# Shaping a minibinder against the phosphohistidine phosphatase SixA

The binder covers a mixed surface of helices and loops on SixA, a phosphohistidine phosphatase from Wenzhouxiangella. Charged side chains lie there beside nonpolar ones and exposed stretches of backbone.

Target sequence: MKLWLLRHASAEDRAPSGRDEDRRLTVSGRRTCHDLQAWIREYAEPLPGRILVSPAQRTLETSRTALGHLDFPPAVIEPGLWNASVGDLVKLVDQASAETSSLMLIGHNPGLEGLVRWLGGQLPVVGMKAGSLVILELPLPPAPERARTVAAFQPTDST

Starting minibinder, 91 residues: QDYEYYYDFARDIKKAGLDFSEKQLYALLEVVQFLFYYFPGMTYKSFRKKLKALLKSNAKYLKKKGIKLTEKKMDKIVEFVYKKGKEYFKP

This is the structural model for those sequences.
Amino acid sequence: MKLWLLRHASAEDRAPSGRDEDRRLTVSGRRTCHDLQAWIREYAEPLPGRILVSPAQRTLETSRTALGHLDFPPAVIEPGLWNASVGDLVKLVDQASAETSSLMLIGHNPGLEGLVRWLGGQLPVVGMKAGSLVILELPLPPAPERARTVAAFQPTDST
Amino acid sequence: QDYEYYYDFARDIKKAGLDFSEKQLYALLEVVQFLFYYFPGMTYKSFRKKLKALLKSNAKYLKKKGIKLTEKKMDKIVEFVYKKGKEYFKP
């Protein structure tokens, strides 16, 4: 199974509403999304057959901005990605594996970074910055220390 | 920005005969925003196909937010977003 893990791009510290779920992307976060879109075009691998996105504004905007001009399937809003634990994410991956061999999750740290580490994928020392994409290959069902990182995108200037 | 057009959207969609609560309109906007990058150069037939697929893929989420998608309601949403969506949603 191919598993694409996308942490939302850099977001403002506060939303006008004062609610965390309403925080929007920064200018640099949107630039990261455009860089990521270009990177995905050059990567030249099959796109995910299914995309799950957290209902937070920053994850929705990341999905819209980074994937909007690519031939991805419709993104599905998955409330279980909102502040998901590693255990929640493993369960989501296992459930989705019955329907696709290639999955993208668009979510949050620390859950996404923890999932990469739990699966045995490689990360930089700094972990998953905001707007980072990690692509894993793993056997099914998901198990600890059985995955490998096959590709990654990292923002160079902001997180 | 994501909600700057909310008031105009809410007013106009109600005029189009779609009576949604505030919670329902937020959920609908969360879903339909994924398609706004496709407006330039897209035919109505292609737009209709993509937006119906997007709505159906999110039917469970929309139902949890109080929106039951019927074919009639989807057709009204598609027609409204095609005619008016460019006014609210810019790349």

At the start, Asp2 in binder helix 1 forms a salt bridge with target Arg64 and lies near the like-charged Glu61. Helix 2 runs across target Leu60, Arg64, Gly68 and His69, while helix 3 follows the target from Pro74 to Pro79.

Every structure and every effect described here, whether gain, loss or neither, is computed rather than measured. Each variant makes replacements in the parent sequence, meaning the best binder design so far, and is compared with it.

## The edge of helix 3 and the amino terminus

Ser57Tyr, in helix 3, is predicted to be damaging. The serine only grazes target Pro74 and Val76, and with tyrosine the model cannot place the binder reliably. The aromatic ring may be too bulky beside this loop.

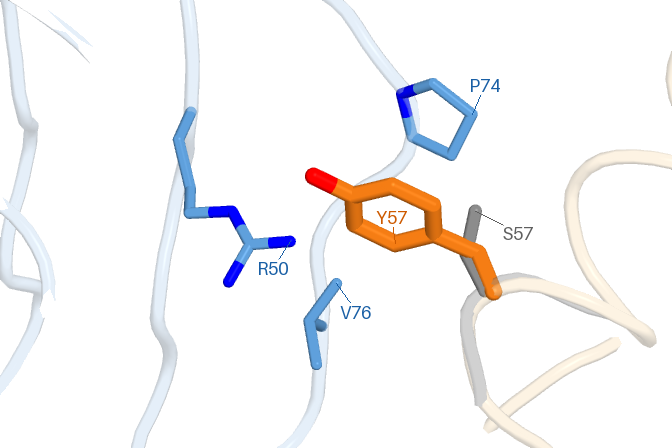
Ser57Tyr overlaid on the parent pose near target Pro74 and Val76, with the old side chain gray, the new one orange and target residues blue. Dashes in these pictures mark polar contacts in a single prediction; the text goes by what most predictions agree on, which may be fewer bonds.

Glu30Arg + Tyr37Lys + Leu54Glu, spanning helices 2 and 3, reduces predicted binding. Binder Glu30 originally rests on target Leu60, Tyr37 on target Arg64 and His69, and Leu54 on target Pro74. No dependable complex emerges. Lysine beside arginine, or a charge against proline, could be unfavorable, but the effects cannot be separated.

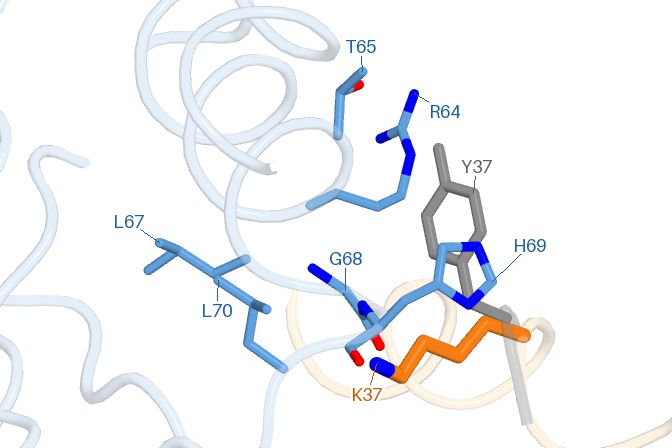
Tyr37Lys overlaid on the parent pose near target Arg64, Gly68 and His69.

The calculation disfavors Gln1Asp + Tyr3Gln + Ser57Met. At the binder's amino terminus, Gln1 and Tyr3 lightly brush target Arg24 and Asp22, respectively. The variant's position is uncertain, so its contacts are unknown. Bulk at binder position 57 is again a possible cause.

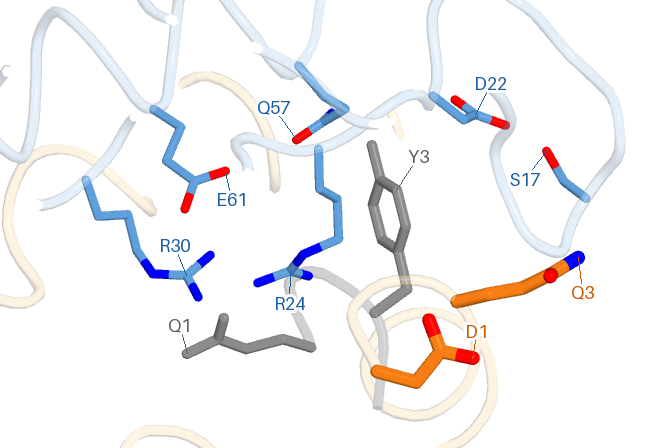
Tyr3Gln and Gln1Asp with target Ser17, Asp22, Arg24 and Glu61.

Ser57Ala is predicted to be advantageous and enters the parent sequence. Like serine, alanine only skims target Pro74 and Val76, but it is nonpolar and favors a helix, which may explain the gain. Elsewhere, binder Asp2 acquires a backbone hydrogen bond with target Arg24 and no longer sits close to target Glu61.

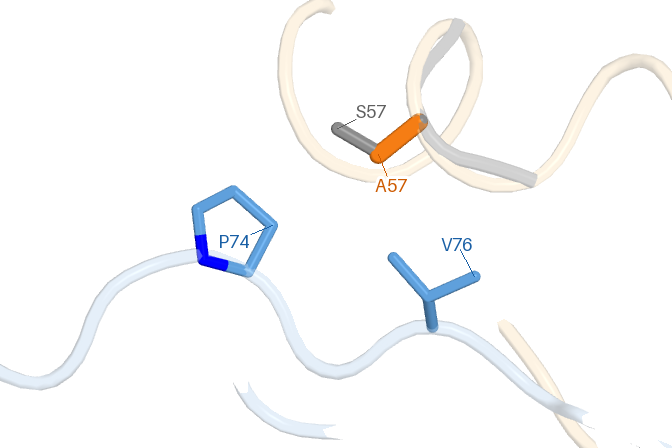
Ser57Ala beside target Pro74 and Val76.

With Asp2Val, in helix 1, predicted binding is improved, and this replacement is also carried forward. Valine keeps the backbone hydrogen bond with target Arg24 and adds packing against target Asp22 and Gln57. A neutral side chain plausibly approaches that target aspartate more easily than another acid does. Binder Tyr38 also gains a hydrogen bond to the backbone of target His69.

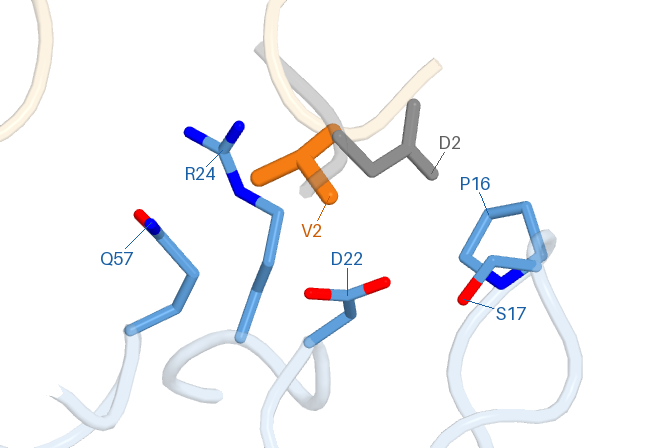
Asp2Val among target Asp22, Arg24 and Gln57.

## Helix 2 and its surroundings

Tyr37Glu, in helix 2, is predicted to diminish binding sharply. Tyrosine lies against target Arg64 and His69, whereas glutamate keeps only the arginine contact and adds a salt bridge to it. The binder's amino terminus also rearranges: Gln1 gains a hydrogen bond to target Arg64, but Val2 loses its contacts with target Asp22 and Arg24, and Tyr3 its hydrogen bond to target Gln57. These losses appear to outweigh the new charge pair.

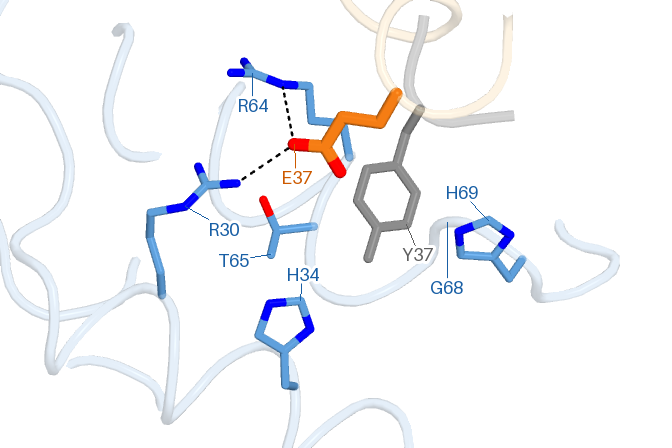
Tyr37Glu with target Arg64, Thr65 and His69.

Ala53Arg, in helix 3, is much less likely to bind, by the model. Alanine just reaches target Pro74, and the arginine variant finds no convincing placement. A long, charged side chain probably fits poorly against the nonpolar ring.

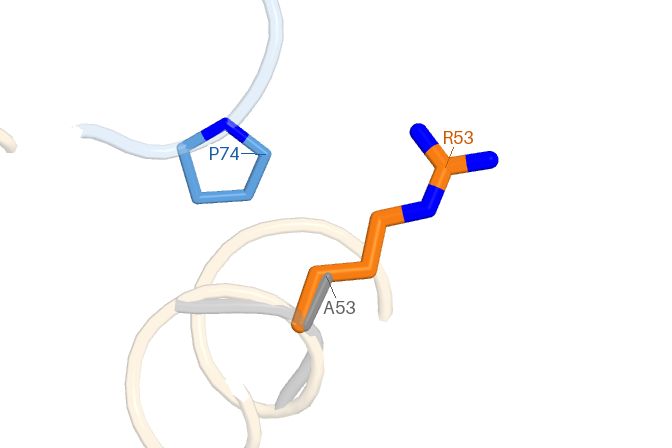
Ala53Arg overlaid on the parent pose beside target Pro74.

Pro91Asp, at the carboxyl terminus, is disfavored by the calculation. Neither residue makes lasting contact with the target. Binder Val2 and Tyr3 lose contacts while Gln1 and Tyr38 gain others, but nothing at the replaced position explains the result.

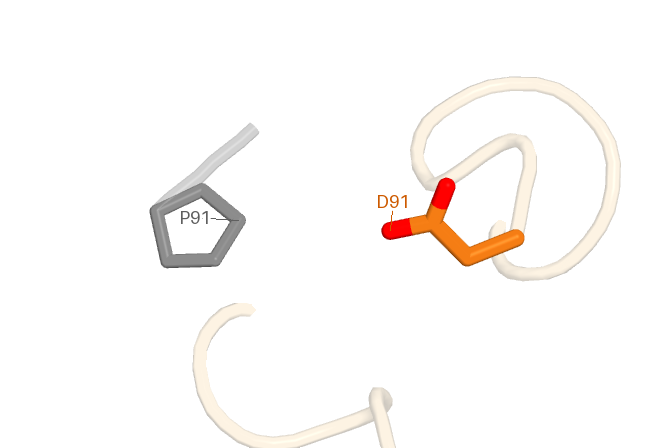
Pro91Asp, with the parent binder overlaid on the variant's pose and no target residue close enough to draw.

Glu30Arg + Phe34Val + Ala57Glu is predicted to be severely damaging. In the parent sequence, Phe34 of helix 2 spreads across target Leu60, Ser63, Arg64 and Ala75, and binder Glu30 also meets that leucine. The variant has no reliable bound arrangement. Valine may be too short to fill the space, although either new charge could also be responsible.

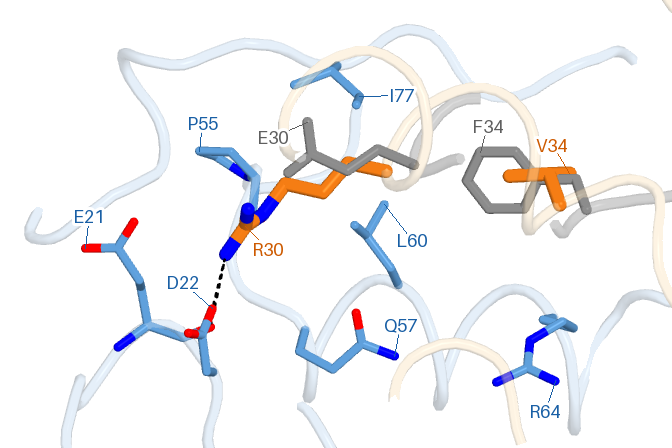
Glu30Arg and Phe34Val with target Pro55, Leu60 and Arg64.

Predicted binding is reduced by Leu54Met, in helix 3. Both side chains rest on target Pro74, so the contacts leave the difference unexplained.

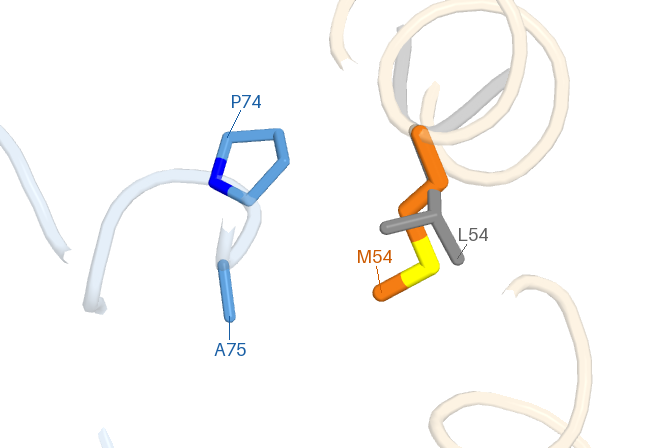
Leu54Met beside target Pro74 and Ala75.

Glu30Gln + Phe34Leu + Tyr37Glu, all in helix 2, is predicted to boost binding greatly and becomes the parent sequence. Binder Gln30 stays against target Leu60 and adds a hydrogen bond to the backbone of target Pro55; its amide can donate such a bond, as a carboxylate cannot. Binder Leu34 covers less than phenylalanine did, retaining target Leu60. Binder Glu37 now lies along target Arg64, Thr65 and His69, making a backbone hydrogen bond with the histidine.

Nearby, binder Gln33 gains a hydrogen bond to target Gln57 and packing against target Leu60, while binder Val2 and Tyr38 lose their hydrogen bonds with target Arg24 and His69, respectively. Tyr37Glu was strongly disfavored alone, so its effect seems to depend on its neighbors, which may let the helix seat differently. No single replacement can take the credit.

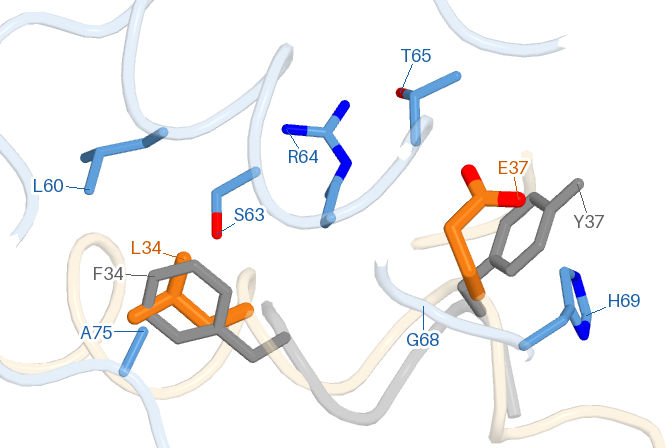
Tyr37Glu and Phe34Leu with target Leu60, Arg64, Thr65 and His69.

## The chain ends and the contacts with target loops

In this parent sequence, Pro91Asp leaves predicted binding essentially unchanged. The position still has no persistent target partner. Binder Gln1 gains a hydrogen bond to target Arg24, and binder Glu37 loses its packing against target His69. The replacement is not kept.

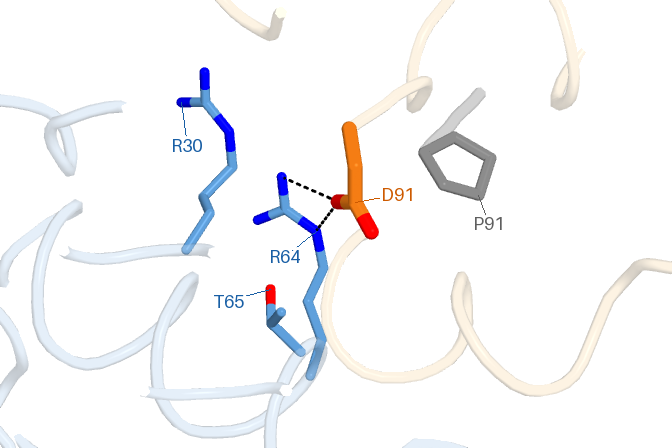
Pro91Asp with target Arg30, Arg64 and Thr65.

Gln1Ser + Gln33Ser + Leu54Thr is predicted to be tolerated, but is not carried forward. The shorter Ser33 in helix 2 gives up hydrogen bonds to target Gln57 and Arg64, and binder Glu37 no longer presses against target His69. Binder Thr54 remains at the fringe of target Pro74. New packing of binder Ser1 against target Arg24, and of binder Leu34 against target Ala75, may offset the losses.

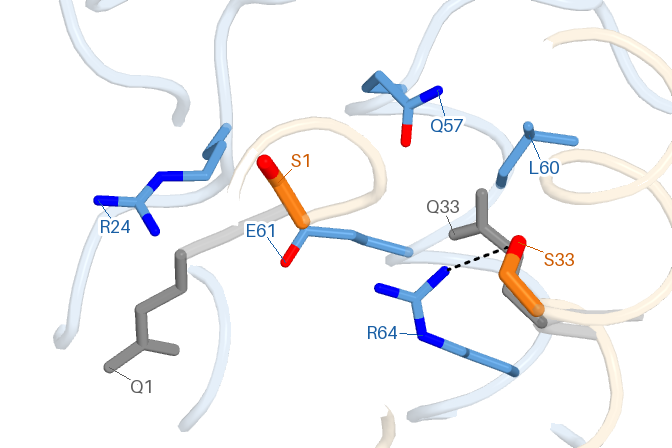
Gln33Ser and Gln1Ser with target Arg24, Gln57, Leu60 and Arg64.

The calculation is roughly neutral toward Glu37Asp + Lys50Pro + Leu54Met, and the parent sequence stands. Aspartate keeps the backbone hydrogen bond with target His69 but lacks glutamate's packing, and binder Tyr26 loses its hydrogen bond to target Gln57. Binder Met54 and Ala57 settle against target Pro74, perhaps compensating. Position 50 in helix 3 stays out of steady contact, and proline's tendency to disrupt helices brings no evident net cost.

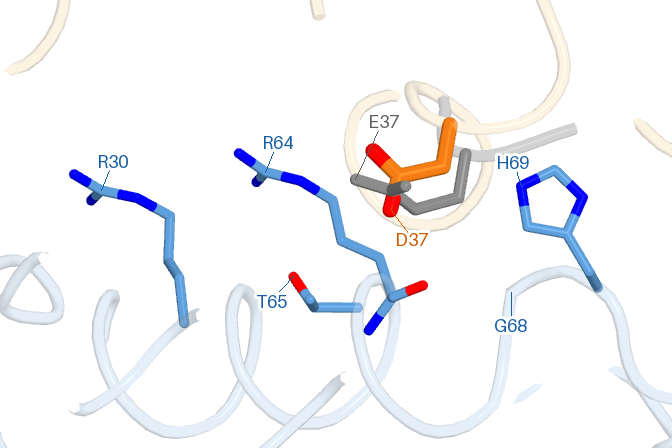
Glu37Asp beside target Arg64, Thr65 and His69.

Glu37Asp + Tyr61Lys + Pro91Ser greatly reduces predicted binding. Tyr61 in helix 3 originally covers target Ile77 and Pro79, and the variant cannot be positioned with confidence. Since aspartate was tolerated in the preceding combination and binder position 91 lies outside the interface, loss of the aromatic ring is the likeliest cause, though it is not tested alone.

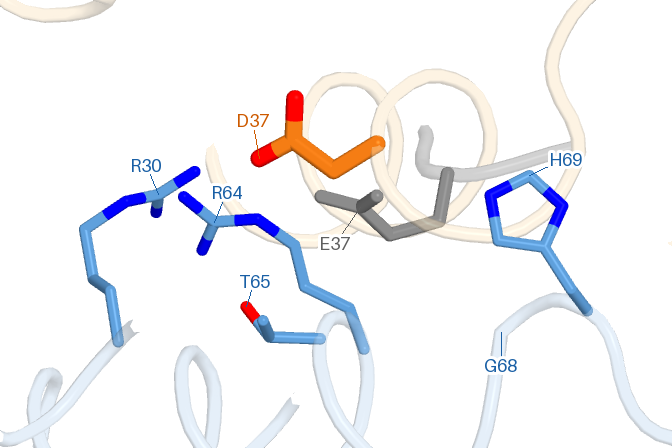
Glu37Asp overlaid on the parent pose near target Arg64, Thr65 and His69.

Tyr38His, in helix 2, is predicted to be tolerated, without displacing the parent sequence. Histidine preserves both the packing against target Gly68 and the hydrogen bond to its backbone, which may be enough, although binder residues 37 and 38 stop packing against target His69.

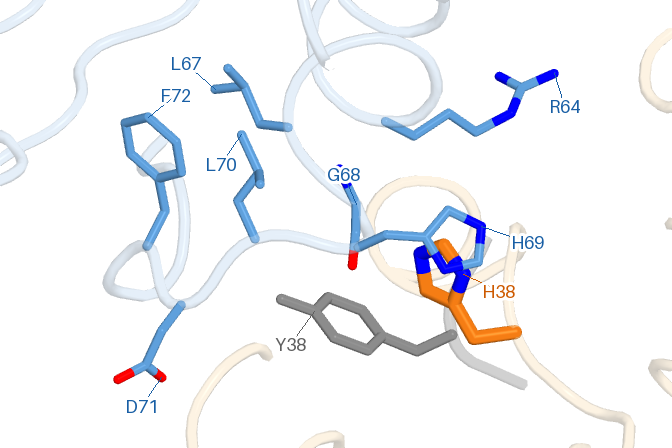
Tyr38His beside target Leu67, Gly68 and His69.

## The interface as a whole

The best design carries Asp2Val + Glu30Gln + Phe34Leu + Tyr37Glu + Ser57Ala. Its predicted binding is greatly improved over the start, and its interface is modelled with confidence.

Final sequence: QVYEYYYDFARDIKKAGLDFSEKQLYALLQVVQLLFEYFPGMTYKSFRKKLKALLKANAKYLKKKGIKLTEKKMDKIVEFVYKKGKEYFKP

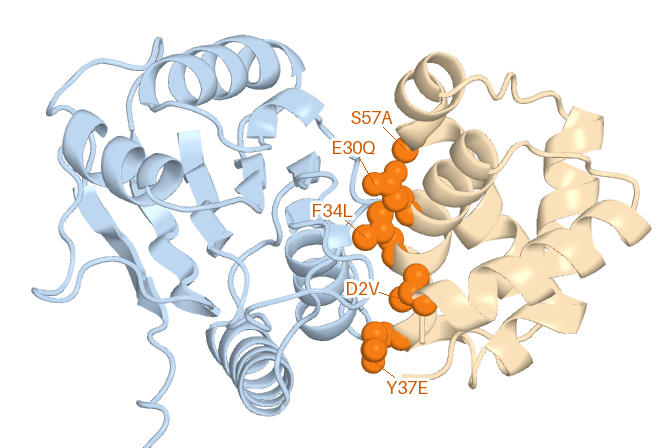
The final complex, with the target pale blue, the binder pale orange and side chains that differ from the start as orange spheres.

The predictions favor an interface centered on binder helix 2, with Gln30, Leu34 and Glu37 taken together. They supply an amide for the backbone of target Pro55, a medium-sized nonpolar group for target Leu60, and an acidic side chain along target Arg64 and His69. At binder position 38, a hydrogen-bonding ring, either tyrosine or histidine, suits target Gly68. Binder Tyr26 and Gln33 add hydrogen bonds around target Gln57, though some combinations lose these without net cost.

On helix 3, the favored design keeps Asn58 bonded to the backbone of target Ala75 and Ile77, and the aromatic Tyr61 over target Ile77 and Pro79. Small alanines are preferred at binder positions 53 and 57, and valine is preferred to aspartate at position 2.

The calculations argue against large side chains at binder positions 53 and 57, and against introducing Glu37 without the accompanying helix 2 replacements. Arginine at binder position 30, valine at 34 and lysine at 37 or 61 also warrant caution, although they appear only in disfavored combinations and their individual effects are unknown.